The target was an antitoxin SocA-like Panacea domain-containing protein from Cyanophyceae, and the sequence used may represent a single domain of it.

Target sequence: MAITTSSAITDYFIWLANETGSLLSNLKLQKLVYYAQAWYLALHDQPLFDEDFEAWVHGPVIPALYQEYKKFGWKPVLKDVESPNFSDQVHEFLAELSEVYFGCDAFELEQMTHREDPWIEARGNIPQDAPSNAIISKEAMKEYYQKRAEAEED

Starting minibinder, 70 residues: GMTLRERIRELARIARYFIRNGDPDIKRKAKIILNALYEELFQVDRDGEDYEEYERQVDELERMLEELAQ

Structure prediction before any mutation:
């Protein structure tokens, strides 16, 4: 059962961008929300939120979030939000995740997802530039990032 | 004619030229434009090329890039 919503996790990253004076695009937002879900599944065996990612050309995307934030075009997302009310455990998780990913630009994050099994497997045999709405399996996300976490422990 | 996707790719090539060859102020501005062009590809590759709004967005980025050349 999900702990929160994709909208709440999105608001956390928008709040963080506001607090740090950082620029946060729609594409970057999609990737940050993806890595939050992927690592939470891997570390806690529980989804942060229920929404699924689709394996788009430019990496994992939640379609409803894309539609909500496409109005900014190429410009940074501008939204006055407060940090969402999460448990201490989730706040600590998001802070640690952000230390790894928040400084990356959108294209860098996209390229990272293109090299990782969850997106690759959801794409199957279609060309890299072909559109797809294929669902990226939560199980594939959990398994891949669990293996990555275990490899990093040795 | 050149498709909108092709225009975006050509503008990105020009932005990368300025990133490689420009002074620090030009490099900084060109990086902003390049990142914006990647955002345009994100929209165009999902929604298609036939949106007047997307064309206007690319026109804006082209003008910004042309200002660097002056």
């Amino acid at each position: 059962m999900a702990i929160t919503t994709s909208s709440a996790i999105t608001d956390y990253f928008i709040w963080l961008a506001n607090e740090t004076g950082s620029l946060l695009s729609n594409l970057k937002l999609q990737k940050l929300v993806y890595y939050a879900q992927a690592w939470y599944l891997a570390l806690h065996d529980q989804p942060l939120f229920d929404e699924d990612f689709e394996a788009w050309v430019h990496g994992p995307v939640i379609p409803a979030l894309y539609q909500e934030y496409k109005k900014f075009g190429w410009k940074p997302v501008l939204k006055d939000v407060e940090s969402p009310n999460f448990s201490d455990q989730v706040h600590e998780f998001l802070a640690e995740l952000s230390e790894v990913y928040f400084g990356c630009d959108a294209f860098e994050l996209e390229q990272m997802t293109h090299r990782e099994d969850p997106w690759i497997e959801a794409r199957g045999n279609i060309p890299q530039d072909a559109p797809s709405n294929a669902i990226i399996s939560k199980e594939a996300m959990k398994e891949y990032y669990q293996k990555r976490a275990e490899a990093e422990e040795d | 004619g050149m498709t909108l996707r092709e225009r975006i790719r050509e503008l990105a090539r020009i932005a990368r030229y300025f990133i490689r060859n420009g002074d620090p102020d030009i490099k900084r501005k060109a990086k902003i434009i390049l990142n914006a062009l990647y955002e345009e590809l994100f929209q165009v590759d999902r929604d298609g090329e036939d949106y007047e709004e997307y064309e206007r967005q690319v026109d804006e980025l082209e003008r910004m890039l042309e200002e660097l050349a002056q």

The site on the target combined helical residues, including Asn26, Leu27, Tyr66, Lys70 and Phe107, with loop residues such as Ser25, Trp56, His58, Gly73, Trp74 and Lys75. The binder faced it with its second and third helices. All structures and binding outcomes described here were computed rather than measured. Each design added one mutation to the template, meaning the best design up to that point, and was compared with it.

## Design 1: E39S

In the binder's second helix, Glu39 hydrogen-bonded to the target's Ser25 and the backbone of Leu27, and also lay against Trp74. Predicted binding after E39S was far weaker. The variant could not be placed reliably on the target, so its contacts were unknown. Serine may have been too short to reach those hydrogen-bonding partners.

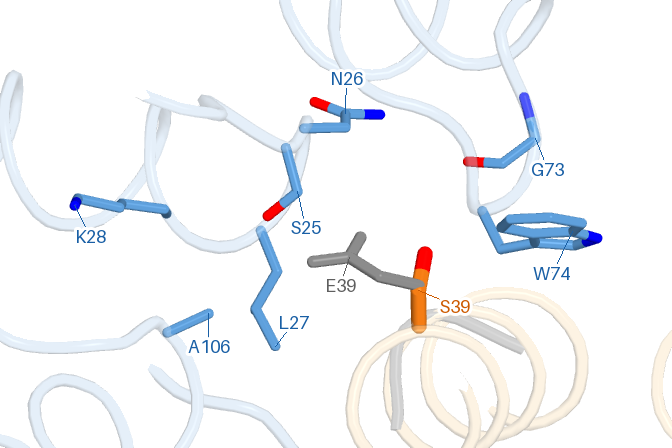
E39S overlaid on the template's pose, with the old side chain in gray, the new one in orange and target residues including Ser25, Leu27 and Trp74 in blue. Here and below, any dashes link polar atoms that lie close in one sampled model; the text follows the consensus of the predictions, so the two can differ.

## Design 2: F42L

The binder's Phe42, also in the second helix, sat among target residues Asn26, Leu27, Gln30, Trp56, His58, Val61 and Tyr66. Introduced into this binder, F42L was a large setback for modelled binding. No dependable bound arrangement emerged. Leucine is hydrophobic too, but it probably could not fill this partly aromatic pocket as the broad, flat ring had.

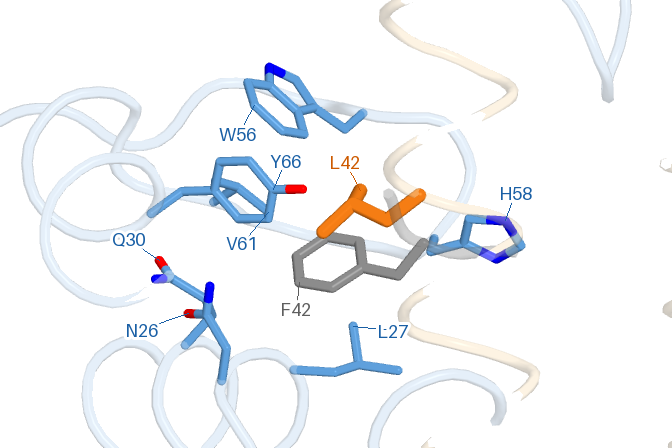
F42L among target residues including Leu27, Trp56, His58 and Tyr66.

## Design 3: E60R

Glu60, in the binder's third helix, rested against the target's Trp74 and formed a salt bridge with Lys75. Predicted affinity for E60R was severely compromised. The arginine put a positive charge near that lysine, and the binder's Met64 lost contact with target Trp74. Turning an attraction into a repulsion was the likely cause.

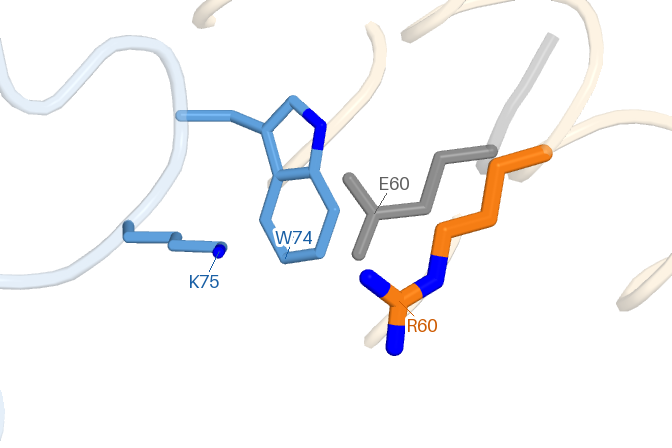
E60R beside the target's Trp74 and Lys75.

## Design 4: E40L

Glu40 in the binder's second helix leaned on the target's Trp74. The E40L mutation boosted computed affinity for the target. Leucine kept that contact and probably suited the indole ring better than a charged side chain had. Elsewhere, binder Glu39 gained contact with target Asn26, and binder Gln43 reached target Tyr66 and hydrogen-bonded to the Gly73 backbone, while binder Phe42 lost target Gln30. This design became the template.

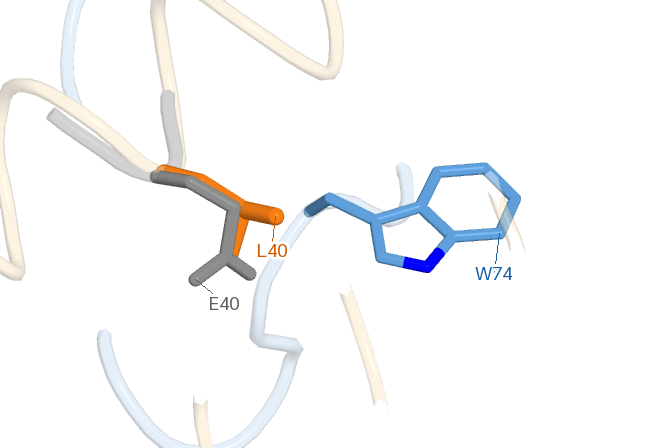
E40L next to the target's Trp74.

## Design 5: Y38V

The binder's Tyr38 extended from the second helix to meet the target's Phe107. Y38V was predicted to impair binding severely. Valine still touched Phe107, but binder residues Glu60 and Met64 came away from target Trp74. The aromatic ring may have helped set the angle of the whole binder, and valine's branched side chain is also less suited to a helix.

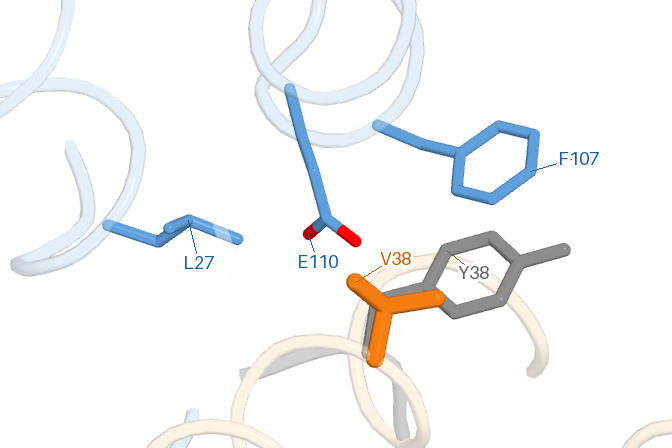
Y38V with target residues Leu27, Phe107 and Glu110.

## Design 6: R46Y

Arg46 in the binder's second helix lay along the target's Trp56 and Tyr66 and hydrogen-bonded to Asn133. For the R46Y variant, expected binding was far weaker than the template's. Tyrosine kept both aromatic neighbours but not the bond to Asn133, and binder Glu60 lost a hydrogen bond to target Trp74. Packing alone apparently could not replace arginine's flexible reach and polar tip.

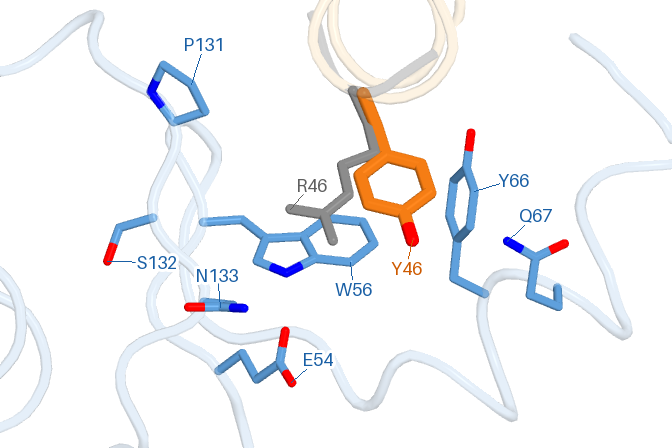
R46Y with target residues including Trp56, Tyr66 and Asn133.

## Design 7: E39N

In the template, binder Glu39 touched the target's Asn26, Leu27 and Trp74, with hydrogen bonds to Ser25 and the Leu27 backbone. Modelled binding after E39N was about the same. Asparagine touched Ser25 and bonded to the target backbone at Leu27 and Gly73. Binder Phe42 and Gln43 picked up target Gln30 and Lys70 respectively, while binder Leu40 lost target Trp74. Reaching the backbone seemed to matter more than carrying a charge. The template kept its glutamate.

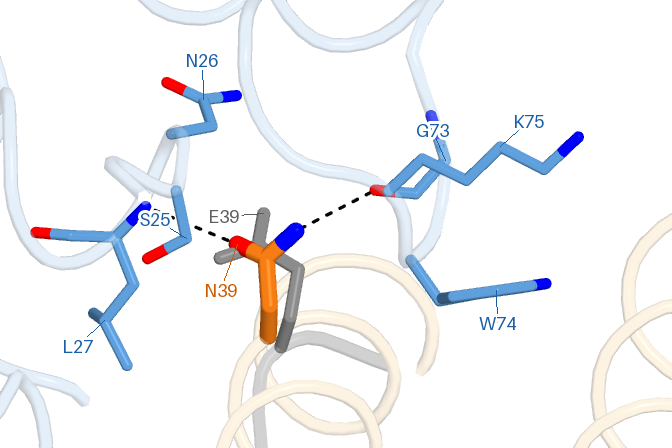
E39N near target residues including Ser25, Leu27 and Gly73.

## Design 8: Y38G

This mutation removed the side chain of binder Tyr38, the partner of the target's Phe107. In this binder, Y38G amounted to a major setback for predicted binding. Glycine made no consistent contact with the target. Loss of the aromatic packing was the simplest explanation, and the more flexible backbone may also have loosened the helix.

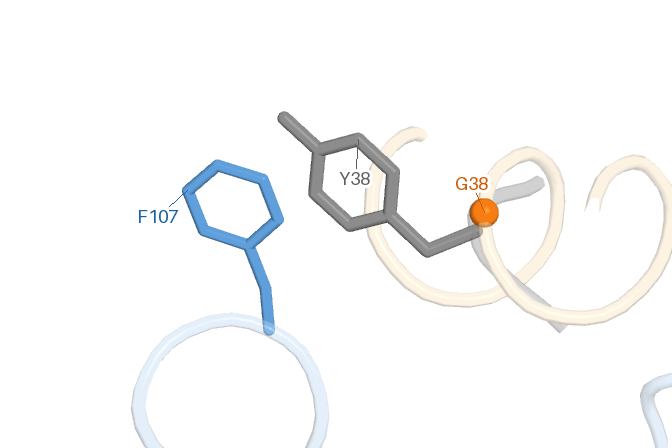
Y38G opposite the target's Phe107.

## Design 9: L41F

Leu41, in the binder's second helix, rested on the target's His58. Computed affinity for L41F fell into the badly compromised class. The complex was too uncertain for new contacts to be read. One possibility was that the larger, stiffer ring did not fit beside the histidine's loop.

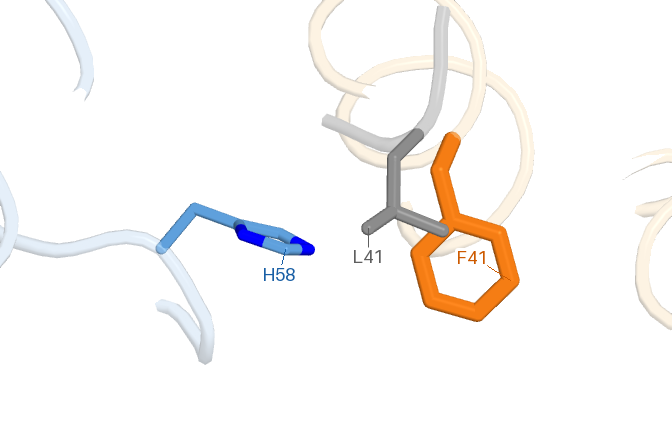
L41F beside the target's His58.

## Design 10: L41D

Here binder Leu41, against the target's His58, was exchanged for a short acidic residue. The L41D mutation sharply compromised predicted affinity for the target. Aspartate touched His58 and hydrogen-bonded to it, but binder Asp45 gave up both of those interactions and met target Val57 instead. Binder Glu39 also lost target Asn26. The new acid seemed to displace an existing partner of the histidine while sacrificing leucine's nonpolar fit.

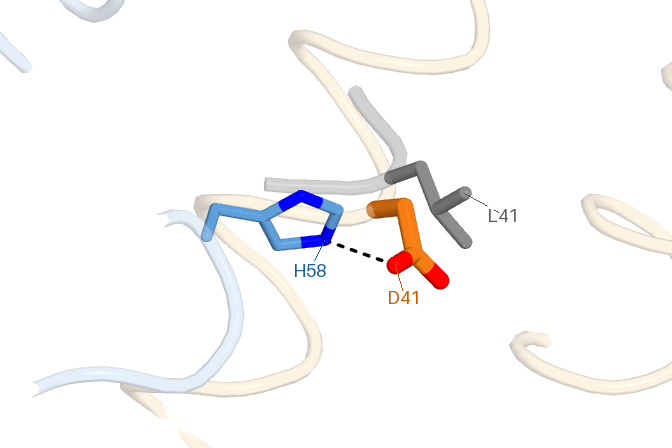
L41D with the target's His58.

## Design 11: N35H

Asn35 in the binder's second helix only grazed the target's Asp105. According to the prediction, N35H impaired binding. Histidine lay against Asp105 and formed a hydrogen bond with it, and no other contact was lost. The contacts therefore did not explain the decline.

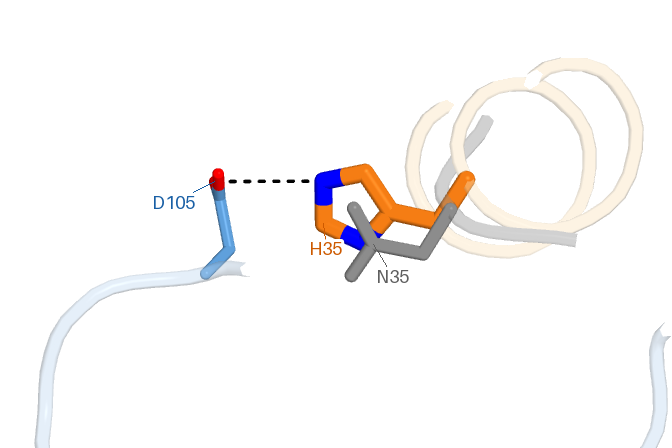
N35H near the target's Asp105.

## Design 12: L61A

Leu61 was among the residues of the binder's third helix that surrounded the target's Trp74. The L61A variant was expected to bind far more weakly than the template. Alanine had no lasting target contact, binder Glu60 lost its hydrogen bond to Trp74, and binder Met64 left the ring. Binder Phe42 regained target Gln30, while binder Glu39 lost target Asn26. Shortening the leucine probably opened a gap in the hydrophobic cradle around the tryptophan.

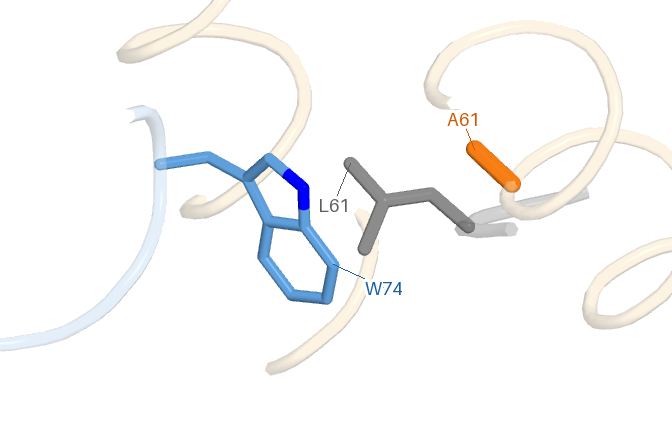
L61A next to the target's Trp74.

## Design 13: N35L

The binder's Asn35, in marginal contact with target Asp105, was replaced by a nonpolar residue of similar size. Computed binding after N35L was weaker. Leucine settled against Asp105, where it may have shielded the charge from water without compensation. As with histidine, closer contact with this aspartate came with a poorer prediction.

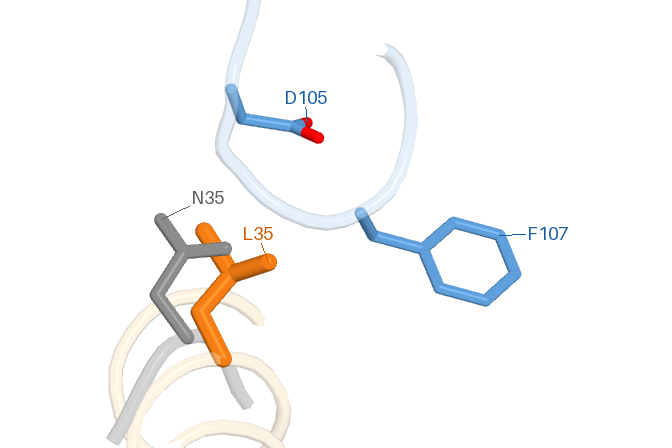
N35L with the target's Asp105 and Phe107.

## Design 14: R46K

This mutation preserved the positive charge of binder Arg46, which touched the target's Trp56 and Tyr66 and bonded to Asn133. Introduced into the template, R46K was a setback for predicted binding. Lysine stayed against both rings but, like tyrosine, lacked the hydrogen bond. Its smaller penalty suggested that a flexible, positive side chain did part of the job, with arginine's guanidinium group supplying the rest.

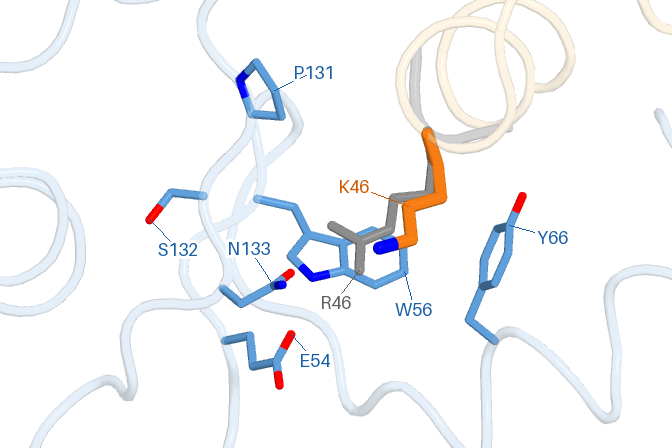
R46K among target residues including Glu54, Trp56, Tyr66 and Asn133.

## Design 15: D47M

Asp47 in the binder's second helix touched and hydrogen-bonded to the target's Tyr66, and formed a salt bridge with Lys70. Modelled affinity for D47M was heavily compromised. The binder's position on the target could not be established with confidence. Methionine has no charge and is a poor hydrogen-bond partner, so it presumably could replace neither polar interaction.

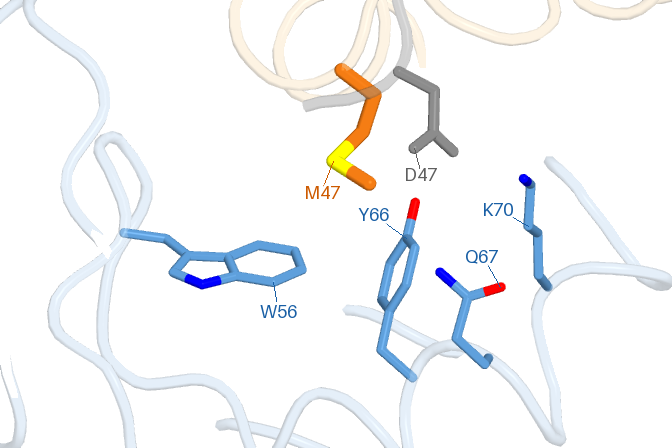
D47M with target residues Trp56, Tyr66, Gln67 and Lys70.

## Design 16: A36E

The methyl group of Ala36, in the binder's second helix, sat against the target's Trp74. The A36E mutation greatly compromised computed affinity for the target. No trustworthy model of the complex resulted. A long, charged side chain was probably hard to accommodate so near the indole ring.

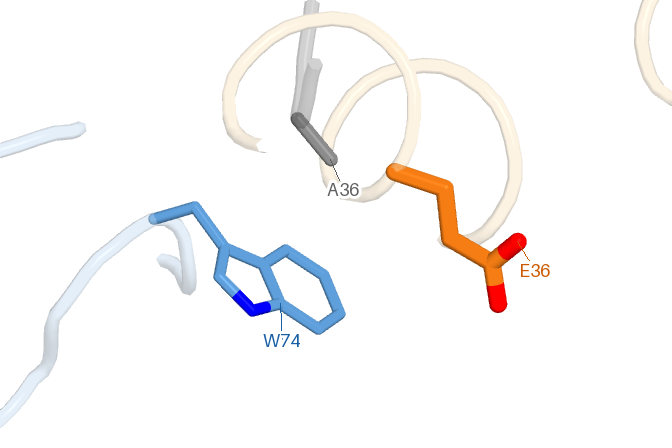
A36E beside the target's Trp74.

## Design 17: A36G

This time binder Ala36 lost the methyl group that touched the target's Trp74. A36G was predicted to improve binding. Glycine only brushed the ring. Binder Phe42 regained target Gln30, and binder Gln43 traded its packing against target Gly73 for Lys70, while binder Glu39 lost its hydrogen bond to target Ser25. Together with A36E, this suggested a tight spot where extra room let the binder settle, despite glycine's usual cost in a helix. A36G/E40L became the template.

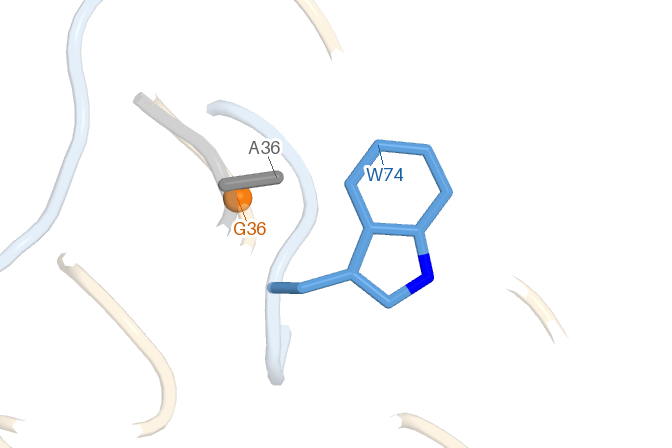
A36G with the target's Trp74.

## Design 18: Y38R

Binder Tyr38, still against the target's Phe107, was changed to a long, positive residue. For the Y38R variant, binding was expected to be much weaker than the template's. Arginine kept contact with Phe107. Binder Glu39 recovered its bond to target Ser25 and its packing with Leu27, binder Gln43 returned from target Lys70 to Gly73, and binder Phe42 lost target Gln30. These shifts did not clearly explain so large a drop, but the valine, glycine and arginine results all pointed to a preference for tyrosine's ring.

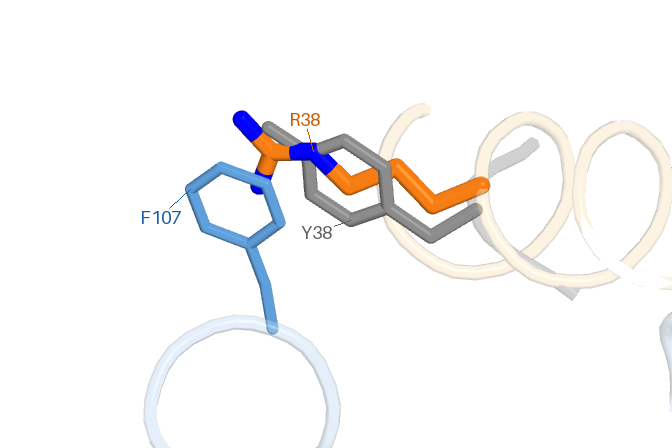
Y38R opposite the target's Phe107.

## Design 19: Q43Y

Gln43 in the binder's second helix touched the target's Tyr66 and Lys70 and hydrogen-bonded to the Gly73 backbone. Predicted binding after Q43Y was stronger. Tyrosine kept those interactions, added packing against target Asn26 and Gly73, and hydrogen-bonded to Asn26. Binder Glu39 regained its bond to target Ser25 and its packing with Leu27, and binder Glu60 re-formed its salt bridge with target Lys75. The ring probably filled the space more fully while still offering a polar tip. The mutation was kept.

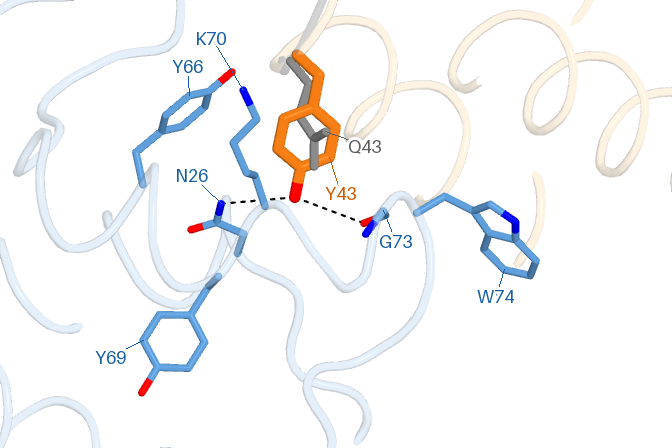
Q43Y among target residues including Asn26, Tyr66, Lys70 and Gly73.

## The final design and what the target favored

The best design overall was A36G/E40L/Q43Y. Its predicted binding was far better than the starting design's, and its interface was modelled with confidence.

Final sequence: GMTLRERIRELARIARYFIRNGDPDIKRKAKIILNGLYELLFYVDRDGEDYEEYERQVDELERMLEELAQ

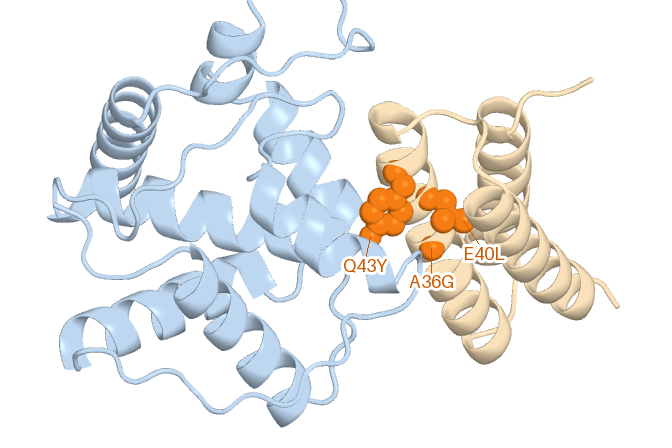
The whole final complex, with the target in pale blue, the binder in pale orange and the A36G/E40L/Q43Y positions as orange spheres.

The predictions favored a binder that enclosed the target's Trp74 between two helices without crowding it. On the binder, Leu40, Leu61 and Met64 provided the nonpolar surface, Gln57 and Glu60 added hydrogen bonds, and position 36 did best as glycine. They also favored aromatic side chains along the binder's second helix: Tyr38 against target Phe107, Phe42 in the pocket lined by target Leu27, Trp56, His58 and Tyr66, and Tyr43 between target Asn26 and Gly73.

Among the binder's polar positions, 39 needed a side chain able to hydrogen-bond to the target backbone, and either glutamate or asparagine served. Arginine was preferred at 46, where it reached target Asn133, and acids at 47 and 60, facing target Lys70 and Lys75. Binder Leu41 suited the target's His58 and left it free to bond with binder Asp45.

The predictions disfavored shrinking the binder's packing residues at 38, 42 or 61, shortening 39 to serine, or putting phenylalanine or aspartate at 41. They also went against glutamate at 36, arginine at 38 or 60, and methionine at 47. Added contact was not enough by itself, since both mutations that brought binder position 35 against the target's Asp105 weakened predicted binding.